Sequence changes in a minibinder against a bacterial copper-binding protein

The target was a bacterial copper-binding protein: MGPAAAADAPKAATLTVAIDGTAFQPAMLTVKAGDSVTWVNKDPFPHTVTSAAGGFDSREIAPGKSWKYTAAKKGEFTYVCIFHPTMSATLKVE

The starting binder was an 87-residue minibinder: SKSFKEDLEEYLNKLKELQEIVKNEGYENIKPETIKEVKKVFKEMYKVLGRKNKHIKRHLKYSLKSKEYEKALANMISLLEDKLKEQ

Folding the sequences together gives this model.
Amino acid sequence: MGPAAAADAPKAATLTVAIDGTAFQPAMLTVKAGDSVTWVNKDPFPHTVTSAAGGFDSREIAPGKSWKYTAAKKGEFTYVCIFHPTMSATLKVE
Amino acid sequence: SKSFKEDLEEYLNKLKELQEIVKNEGYENIKPETIKEVKKVFKEMYKVLGRKNKHIKRHLKYSLKSKEYEKALANMISLLEDKLKEQ
Repeated sequence: MGPAAAADAPKAATLTVAIDGTAFQPAMLTVKAGDSVTWVNKDPFPHTVTSAAGGFDSREIAPGKSWKYTAAKKGEFTYVCIFHPTMSATLKVE
Repeated sequence: SKSFKEDLEEYLNKLKELQEIVKNEGYENIKPETIKEVKKVFKEMYKVLGRKNKHIKRHLKYSLKSKEYEKALANMISLLEDKLKEQ
């Protein structure tokens, strides 16, 4: 079931973005519609994951906490931390 | 009395000075006197800036509890720089 098993596993994935050092890691993430993304805040202060175009807003993610989002809307969405608007990344949903 | 903008500029300068000191000491070897000064400046900022801005206040609450002093300094510098651009 090696490579053919990939064709037989259309299940939604969960991917992780680290919030660390006042940055999103990775800064670009591509997922399939239906996948979930979990942002894990490794900083000792709060951050947000906020995209007006993407229609998502985590609100405050406290230190050591995380926020999970299921990506249903296809597109390419820039998001920021509202506390640090220059702290940005992109979520591409295919 | 100082304006909010003048307070932002004053504390931004203080934080950048502390950041350079912490960088030179190495953040695994920060001197206790440096830690005391960082906490003192964060407490002053809480009273002076935190009353005027809820985001600054919230971040200072977390920064005062953290022992990751380089990250806390970098975060507060970035936040004050963004607030200064709004002025």

All structures and outcomes here were computed rather than measured, with each variant judged from its predicted complex.

In the binder, Arg58→Glu + Lys71→Tyr + Asn75→Glu was computed to be strongly unfavorable against the starting design. Arg58 had formed a salt bridge with target Glu60, Lys71 had paired with target Asp20 and Asp43, and Asn75 had hydrogen-bonded to target His84. The variant could not be placed reliably, plausibly because it removed positive charges and added negative ones opposite acidic residues.

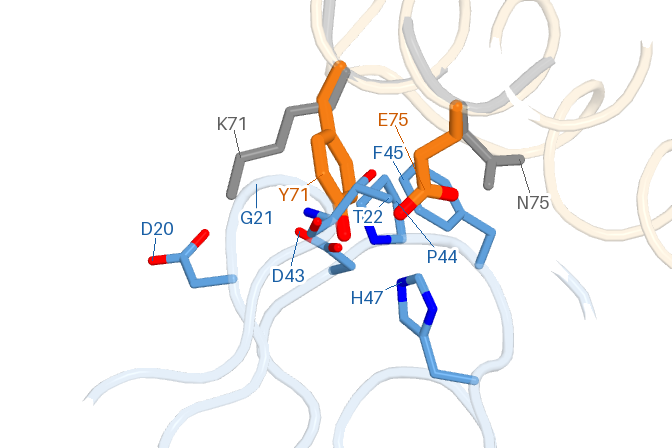
Lys71→Tyr + Asn75→Glu overlaid on the earlier pose near target Asp20, Asp43 and Phe45, with old side chains gray, new ones orange and target residues blue. Here and below, any dashes link polar atoms that lie close in one sampled model; the text follows the consensus of the predictions, so the two can differ.

Ser66→Asp + Asp82→Pro + Lys85→Gln also came out strongly unfavorable, with no dependable pose. Binder Ser66 had rested on target Pro44 and binder Asp82 on target Pro85, while binder Lys85 had only grazed target Thr86. Proline may have disrupted the binder's fourth helix, though its effect was not isolated.

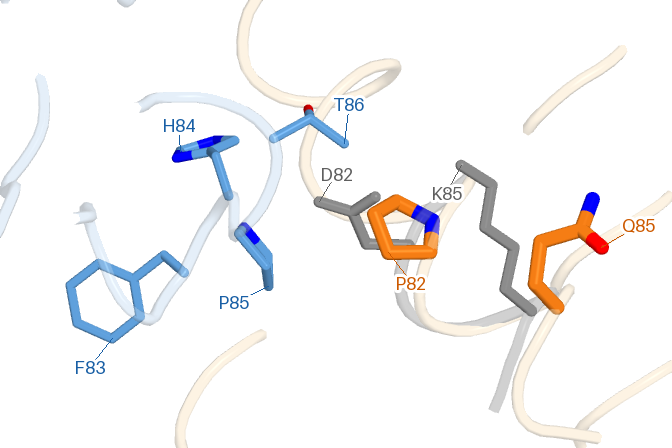
Asp82→Pro + Lys85→Gln overlaid on the earlier pose beside target Pro85 and Thr86.

The prediction for Lys71→Asn + Ala72→Glu was strongly unfavorable, and its placement was uncertain. It removed the lysine that paired with target Asp20 and Asp43 and put an acid at the edge of target Phe45. Either swap could have been responsible.

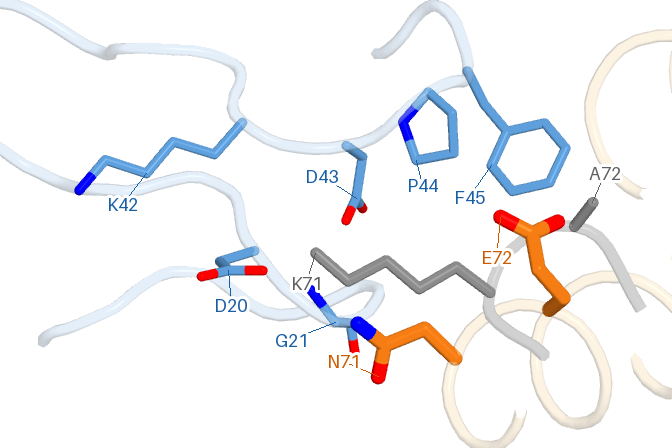
Lys71→Asn + Ala72→Glu with target Asp20, Asp43 and Phe45.

His55→Trp + Lys71→Asp was computed to be strongly unfavorable and gave no reliable complex. Tryptophan may have been too large where His55 had leaned on target Phe83, and aspartate would be expected to repel the target aspartates that lysine had attracted.

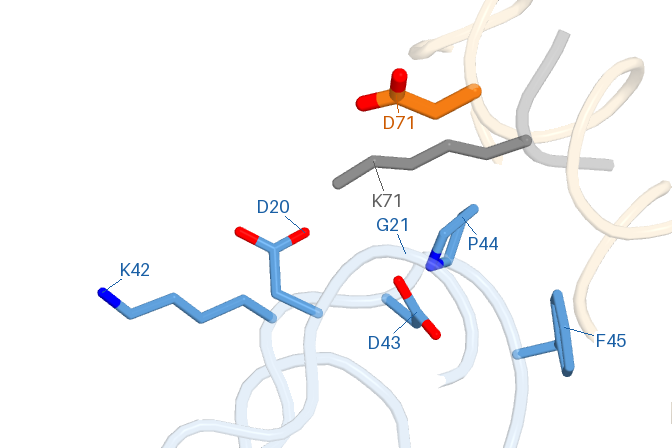
Lys71→Asp with target Asp20, Asp43 and Pro44.

For Ser66→Phe + Asn75→Asp + Leu79→Phe, the result was again strongly unfavorable, with the pose unresolved. The variant replaced the amide that bonded to target His84 with an acid, and added bulky rings near target Pro44 and Phe83, where room may have been limited.

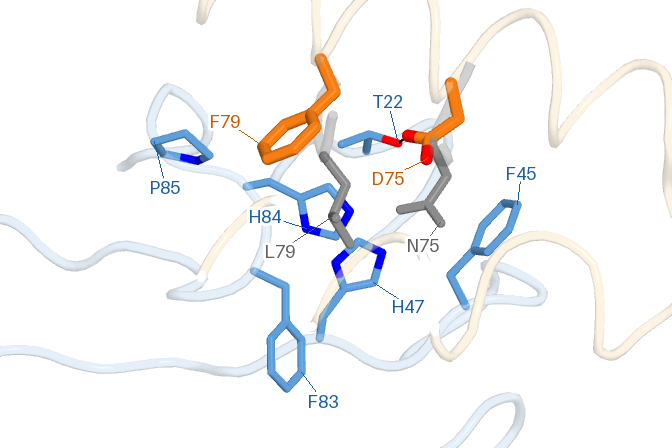
Asn75→Asp + Leu79→Phe with target Phe45, Phe83 and His84.

Glu68→Arg + Lys71→Tyr + Ser78→Ala was strongly unfavorable too, and its contacts could not be trusted. Glu68 had touched target Pro44, and Ser78 had just reached target His84. A new arginine in the nearby binder loop apparently could not stand in for Lys71.

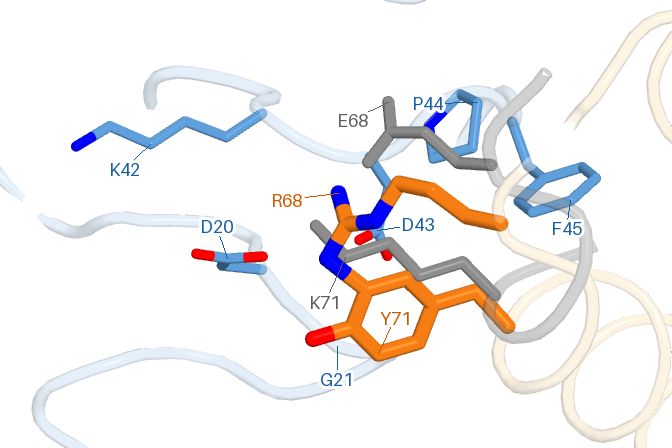
Lys71→Tyr + Glu68→Arg with target Asp20, Asp43 and Pro44.

His59→Leu + Ser63→Ala + Ser66→Val was computed to be favorable and became the running best. Leu59 kept the histidine's contacts with target Pro46 and Phe83. Ala63 met target Phe45, whereas serine had made no consistent contact, and Val66 reached the same ring while staying on target Pro44. Nonpolar side chains probably suited this patch of prolines and phenylalanines, although no single swap could be credited. Elsewhere, binder Asp82 gained packing and a hydrogen bond with target Thr86, while binder Glu68 drew back from target Pro44 and binder Lys71 lost its bridge to target Asp43.

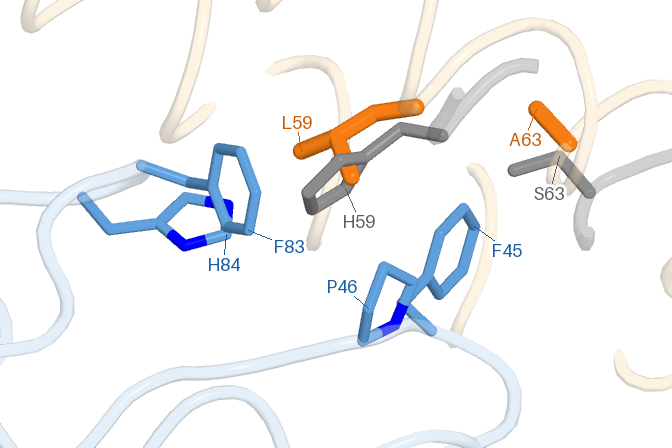
His59→Leu + Ser63→Ala with target Phe45, Pro46 and Phe83.

Against this new running best, Lys71→Asn + Ser78→Tyr was strongly unfavorable and could not be positioned with confidence. It removed the charge that still paired with target Asp20, and set a large ring where serine had brushed target Thr22 and His84.

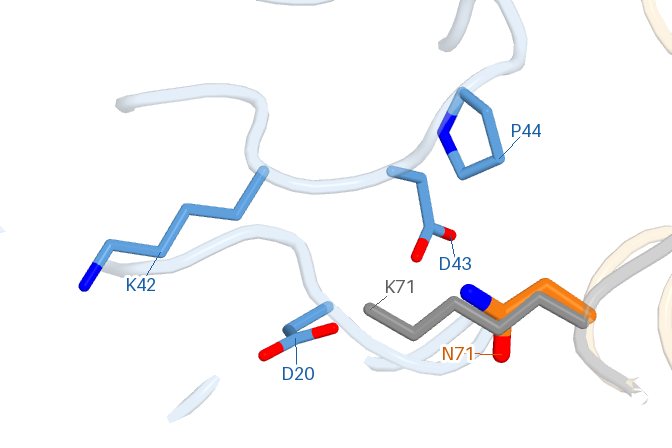
Lys71→Asn overlaid on the earlier pose near target Asp20, Asp43 and Pro44.

Ala63→Met + Val66→Phe + Lys71→Phe gave a strongly unfavorable prediction and no settled pose. The small Ala63 and Val66 had fitted against target Phe45, so larger replacements may have crowded it. Phenylalanine also could not replace the salt bridge from Lys71 to target Asp20.

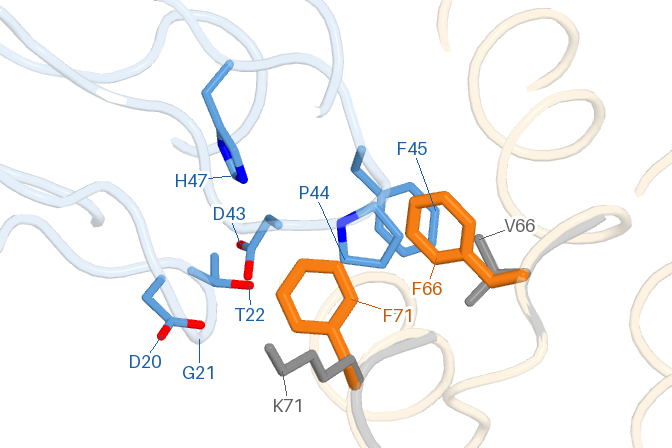
Lys71→Phe + Val66→Phe overlaid on the earlier pose near target Asp20, Pro44 and Phe45.

Lys43→Arg was computed to be favorable and was carried forward. Neither side chain at this position in the binder's second helix made lasting contact with the target, so the contacts did not explain the gain.

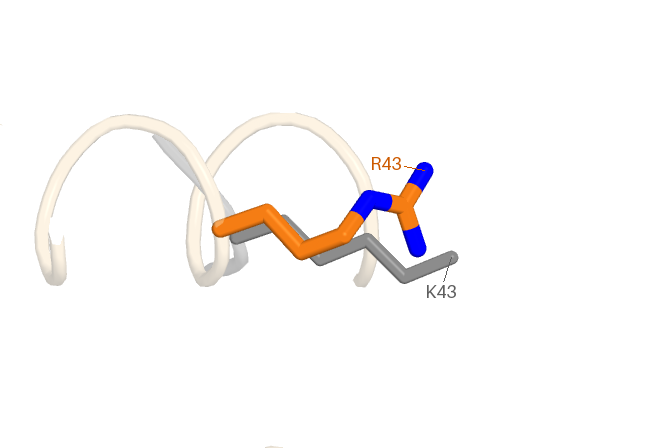
Lys43→Arg in the binder, with no target residue close enough to be drawn.

Arg58→Ala + Ala72→Leu + Leu79→Val came out strongly unfavorable, leaving the binding mode uncertain. In the running best, Arg58 both paired with target Glu60 and lay against target Phe83, roles for which alanine lacked the charge and reach. Leucine also added bulk where Ala72 met target Phe45, and valine shortened a side chain bordering target Phe83 and His84.

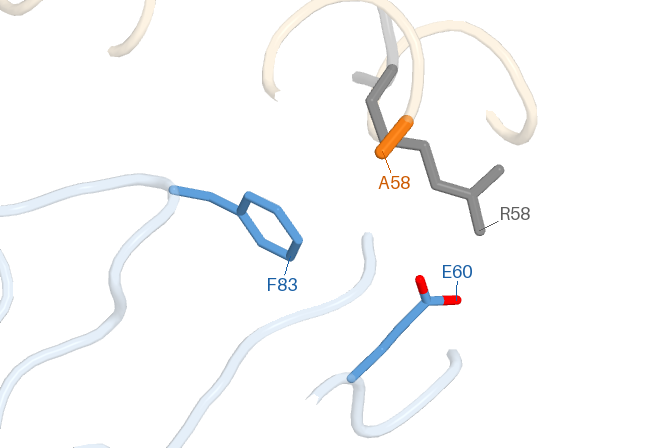
Arg58→Ala with target Glu60 and Phe83.

On its own, Arg58→Pro was computed to be strongly unfavorable. Proline kept neither the bridge to target Glu60 nor the contact with target Phe83. Binder Lys71 also lost its bridge to target Asp20, while binder Met76 settled onto target Phe45, suggesting a wider shift. Because proline may have distorted the third helix, the cost could not be assigned to charge alone.

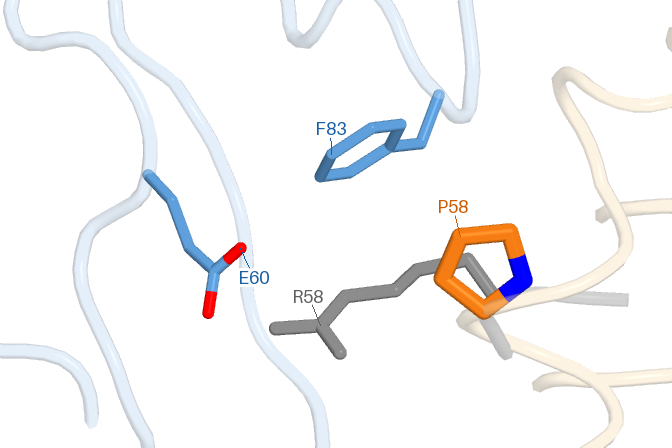
Arg58→Pro with target Glu60 and Phe83.

The prediction for Met76→Ile + Ser78→Gln was favorable, and both swaps joined the running best. Ile76 only skimmed target Phe45, as methionine had. Gln78 lay against target Thr22 and His84, which serine had scarcely reached, and hydrogen-bonded to target Thr86. The longer polar side chain offered a plausible explanation, but neither swap was tested alone.

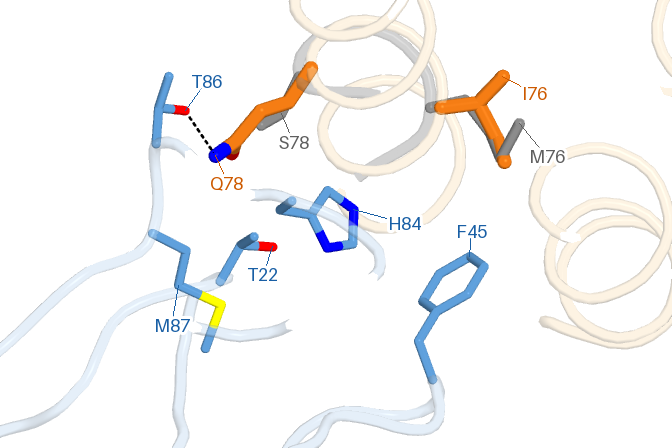
Ser78→Gln + Met76→Ile with target Thr22, Phe45, His84 and Thr86.

Asp82→Tyr was computed to be unfavorable. Tyrosine stayed on target Pro85 but lost the packing and hydrogen bond with target Thr86, and binder Arg58 came off target Phe83. A short hydrogen-bond acceptor seemed to fit here better than a large ring.

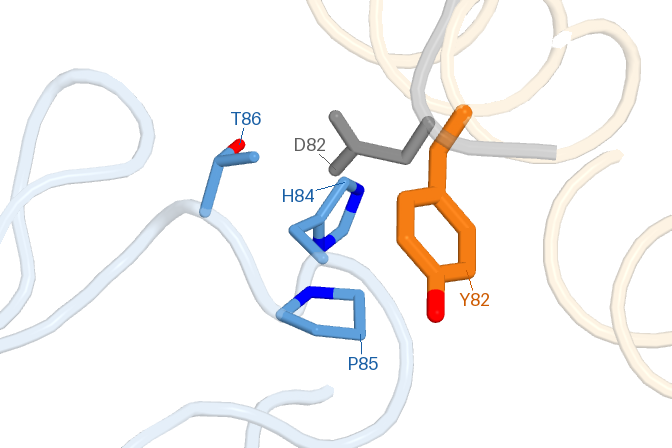
Asp82→Tyr with target His84, Pro85 and Thr86.

Leu79→Val was also unfavorable. Both side chains made only glancing contact with target Phe83 and His84, but the binder's neighboring Gln78 lost its packing against target Thr22. The cost may have been indirect, since valine's β-branched shape suits a helix less well.

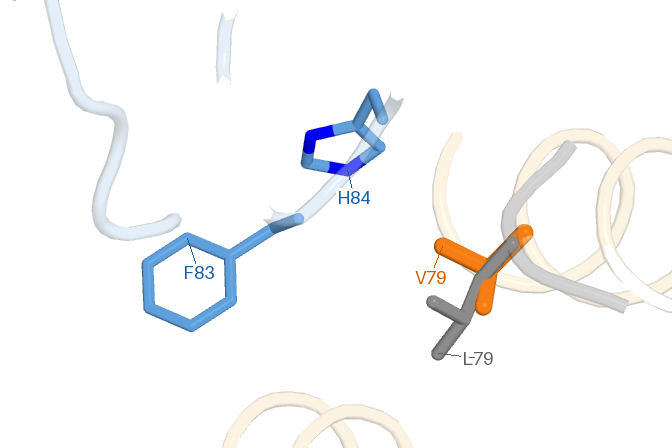
Leu79→Val with target Phe83 and His84.

With Glu68→Asp + Gln78→Leu + Leu79→Ile, the result was strongly unfavorable and no credible pose emerged. Leucine could not reproduce the hydrogen bond from Gln78 to target Thr86. Glu68 and Leu79 had only light target contacts, but isoleucine, β-branched like valine, may have added to the cost.

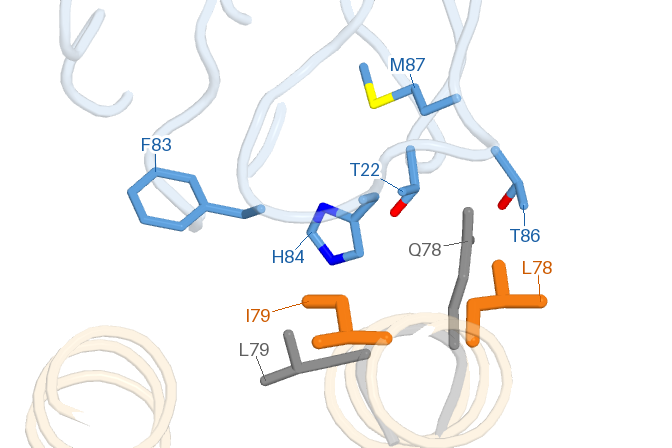
Gln78→Leu + Leu79→Ile overlaid on the earlier pose near target Thr22, His84 and Thr86.

Leu59→Asn was computed to be unfavorable. Leucine by then spanned target Phe45, Pro46 and Phe83, whereas asparagine held only Phe45, and binder Arg58 lost its own contact with target Phe83. As the two side chains are similar in size, this pointed to a preference for nonpolar character.

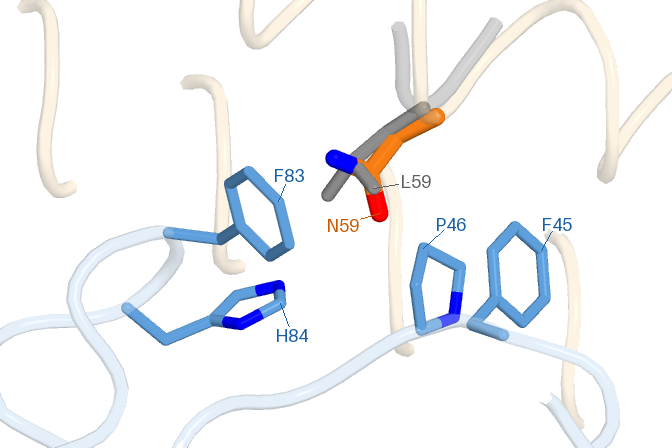
Leu59→Asn with target Phe45, Pro46 and Phe83.

Lys85→Tyr came out about neutral and was not kept. Lysine had hardly reached target Thr86 and tyrosine made no persistent contact, consistent with a position at the fringe of the interface.

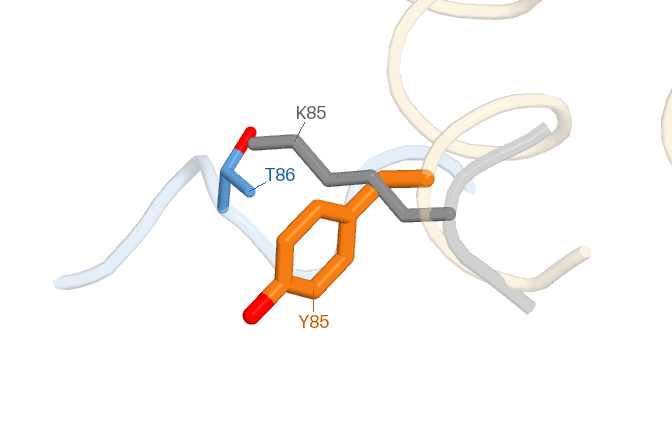
Lys85→Tyr with target Thr86.

Leu59→Gln + Val66→Phe was computed to be strongly unfavorable, without a reliable placement. Glutamine brought a polar group to the target's Phe45, Pro46 and Phe83 patch, and phenylalanine may have overfilled the space valine occupied beside target Pro44 and Phe45.

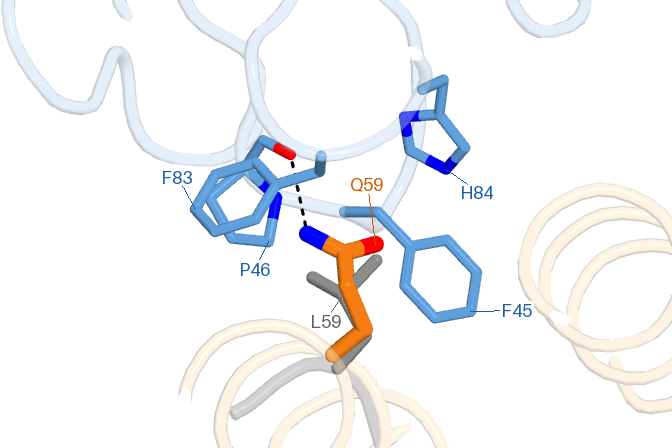
Leu59→Gln with target Phe45, Pro46 and Phe83.

The best design overall carried Lys43→Arg + His59→Leu + Ser63→Ala + Ser66→Val + Met76→Ile + Ser78→Gln. It was computed to be far more favorable than the start, with a confidently predicted interface.

Its sequence was: SKSFKEDLEEYLNKLKELQEIVKNEGYENIKPETIKEVKKVFREMYKVLGRKNKHIKRLLKYALKVKEYEKALANIIQLLEDKLKEQ

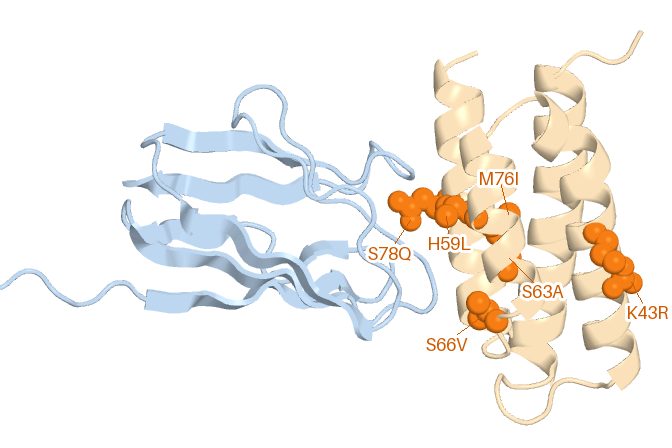
The whole final complex, with the target pale blue, the binder pale orange and side chains that differ from the start as orange spheres.

The predictions favored a compact nonpolar surface over target Pro44, Phe45, Pro46 and Phe83. The binder supplied it with Leu59 and the small Ala63, Val66 and Ala72, alongside Tyr62, which was never varied, and His55, which lay against target Ile82 and Phe83. The clearest single-swap evidence in this patch was for leucine over asparagine at binder position 59.

Around that patch, the favored designs kept long, positive side chains at binder positions 58 and 71. Arg58 paired with target Glu60. Every variant replacing Lys71 was strongly unfavorable, but all carried other swaps, and in the final model it lay on target Pro44 without a salt bridge, so the role of its charge remained uncertain. Along the fourth helix, the predictions favored polar side chains with the reach to form hydrogen bonds: Asn75 to target His84, and Gln78 and Asp82 to target Thr86.

Single swaps in the binder argued against proline at 58, asparagine at 59, valine at 79 and tyrosine at 82. Less directly, the predictions for combined swaps favored keeping acids away from binder positions 58, 71, 72 and 75, bulky side chains away from 63, 66 and 72, and proline out of the fourth helix.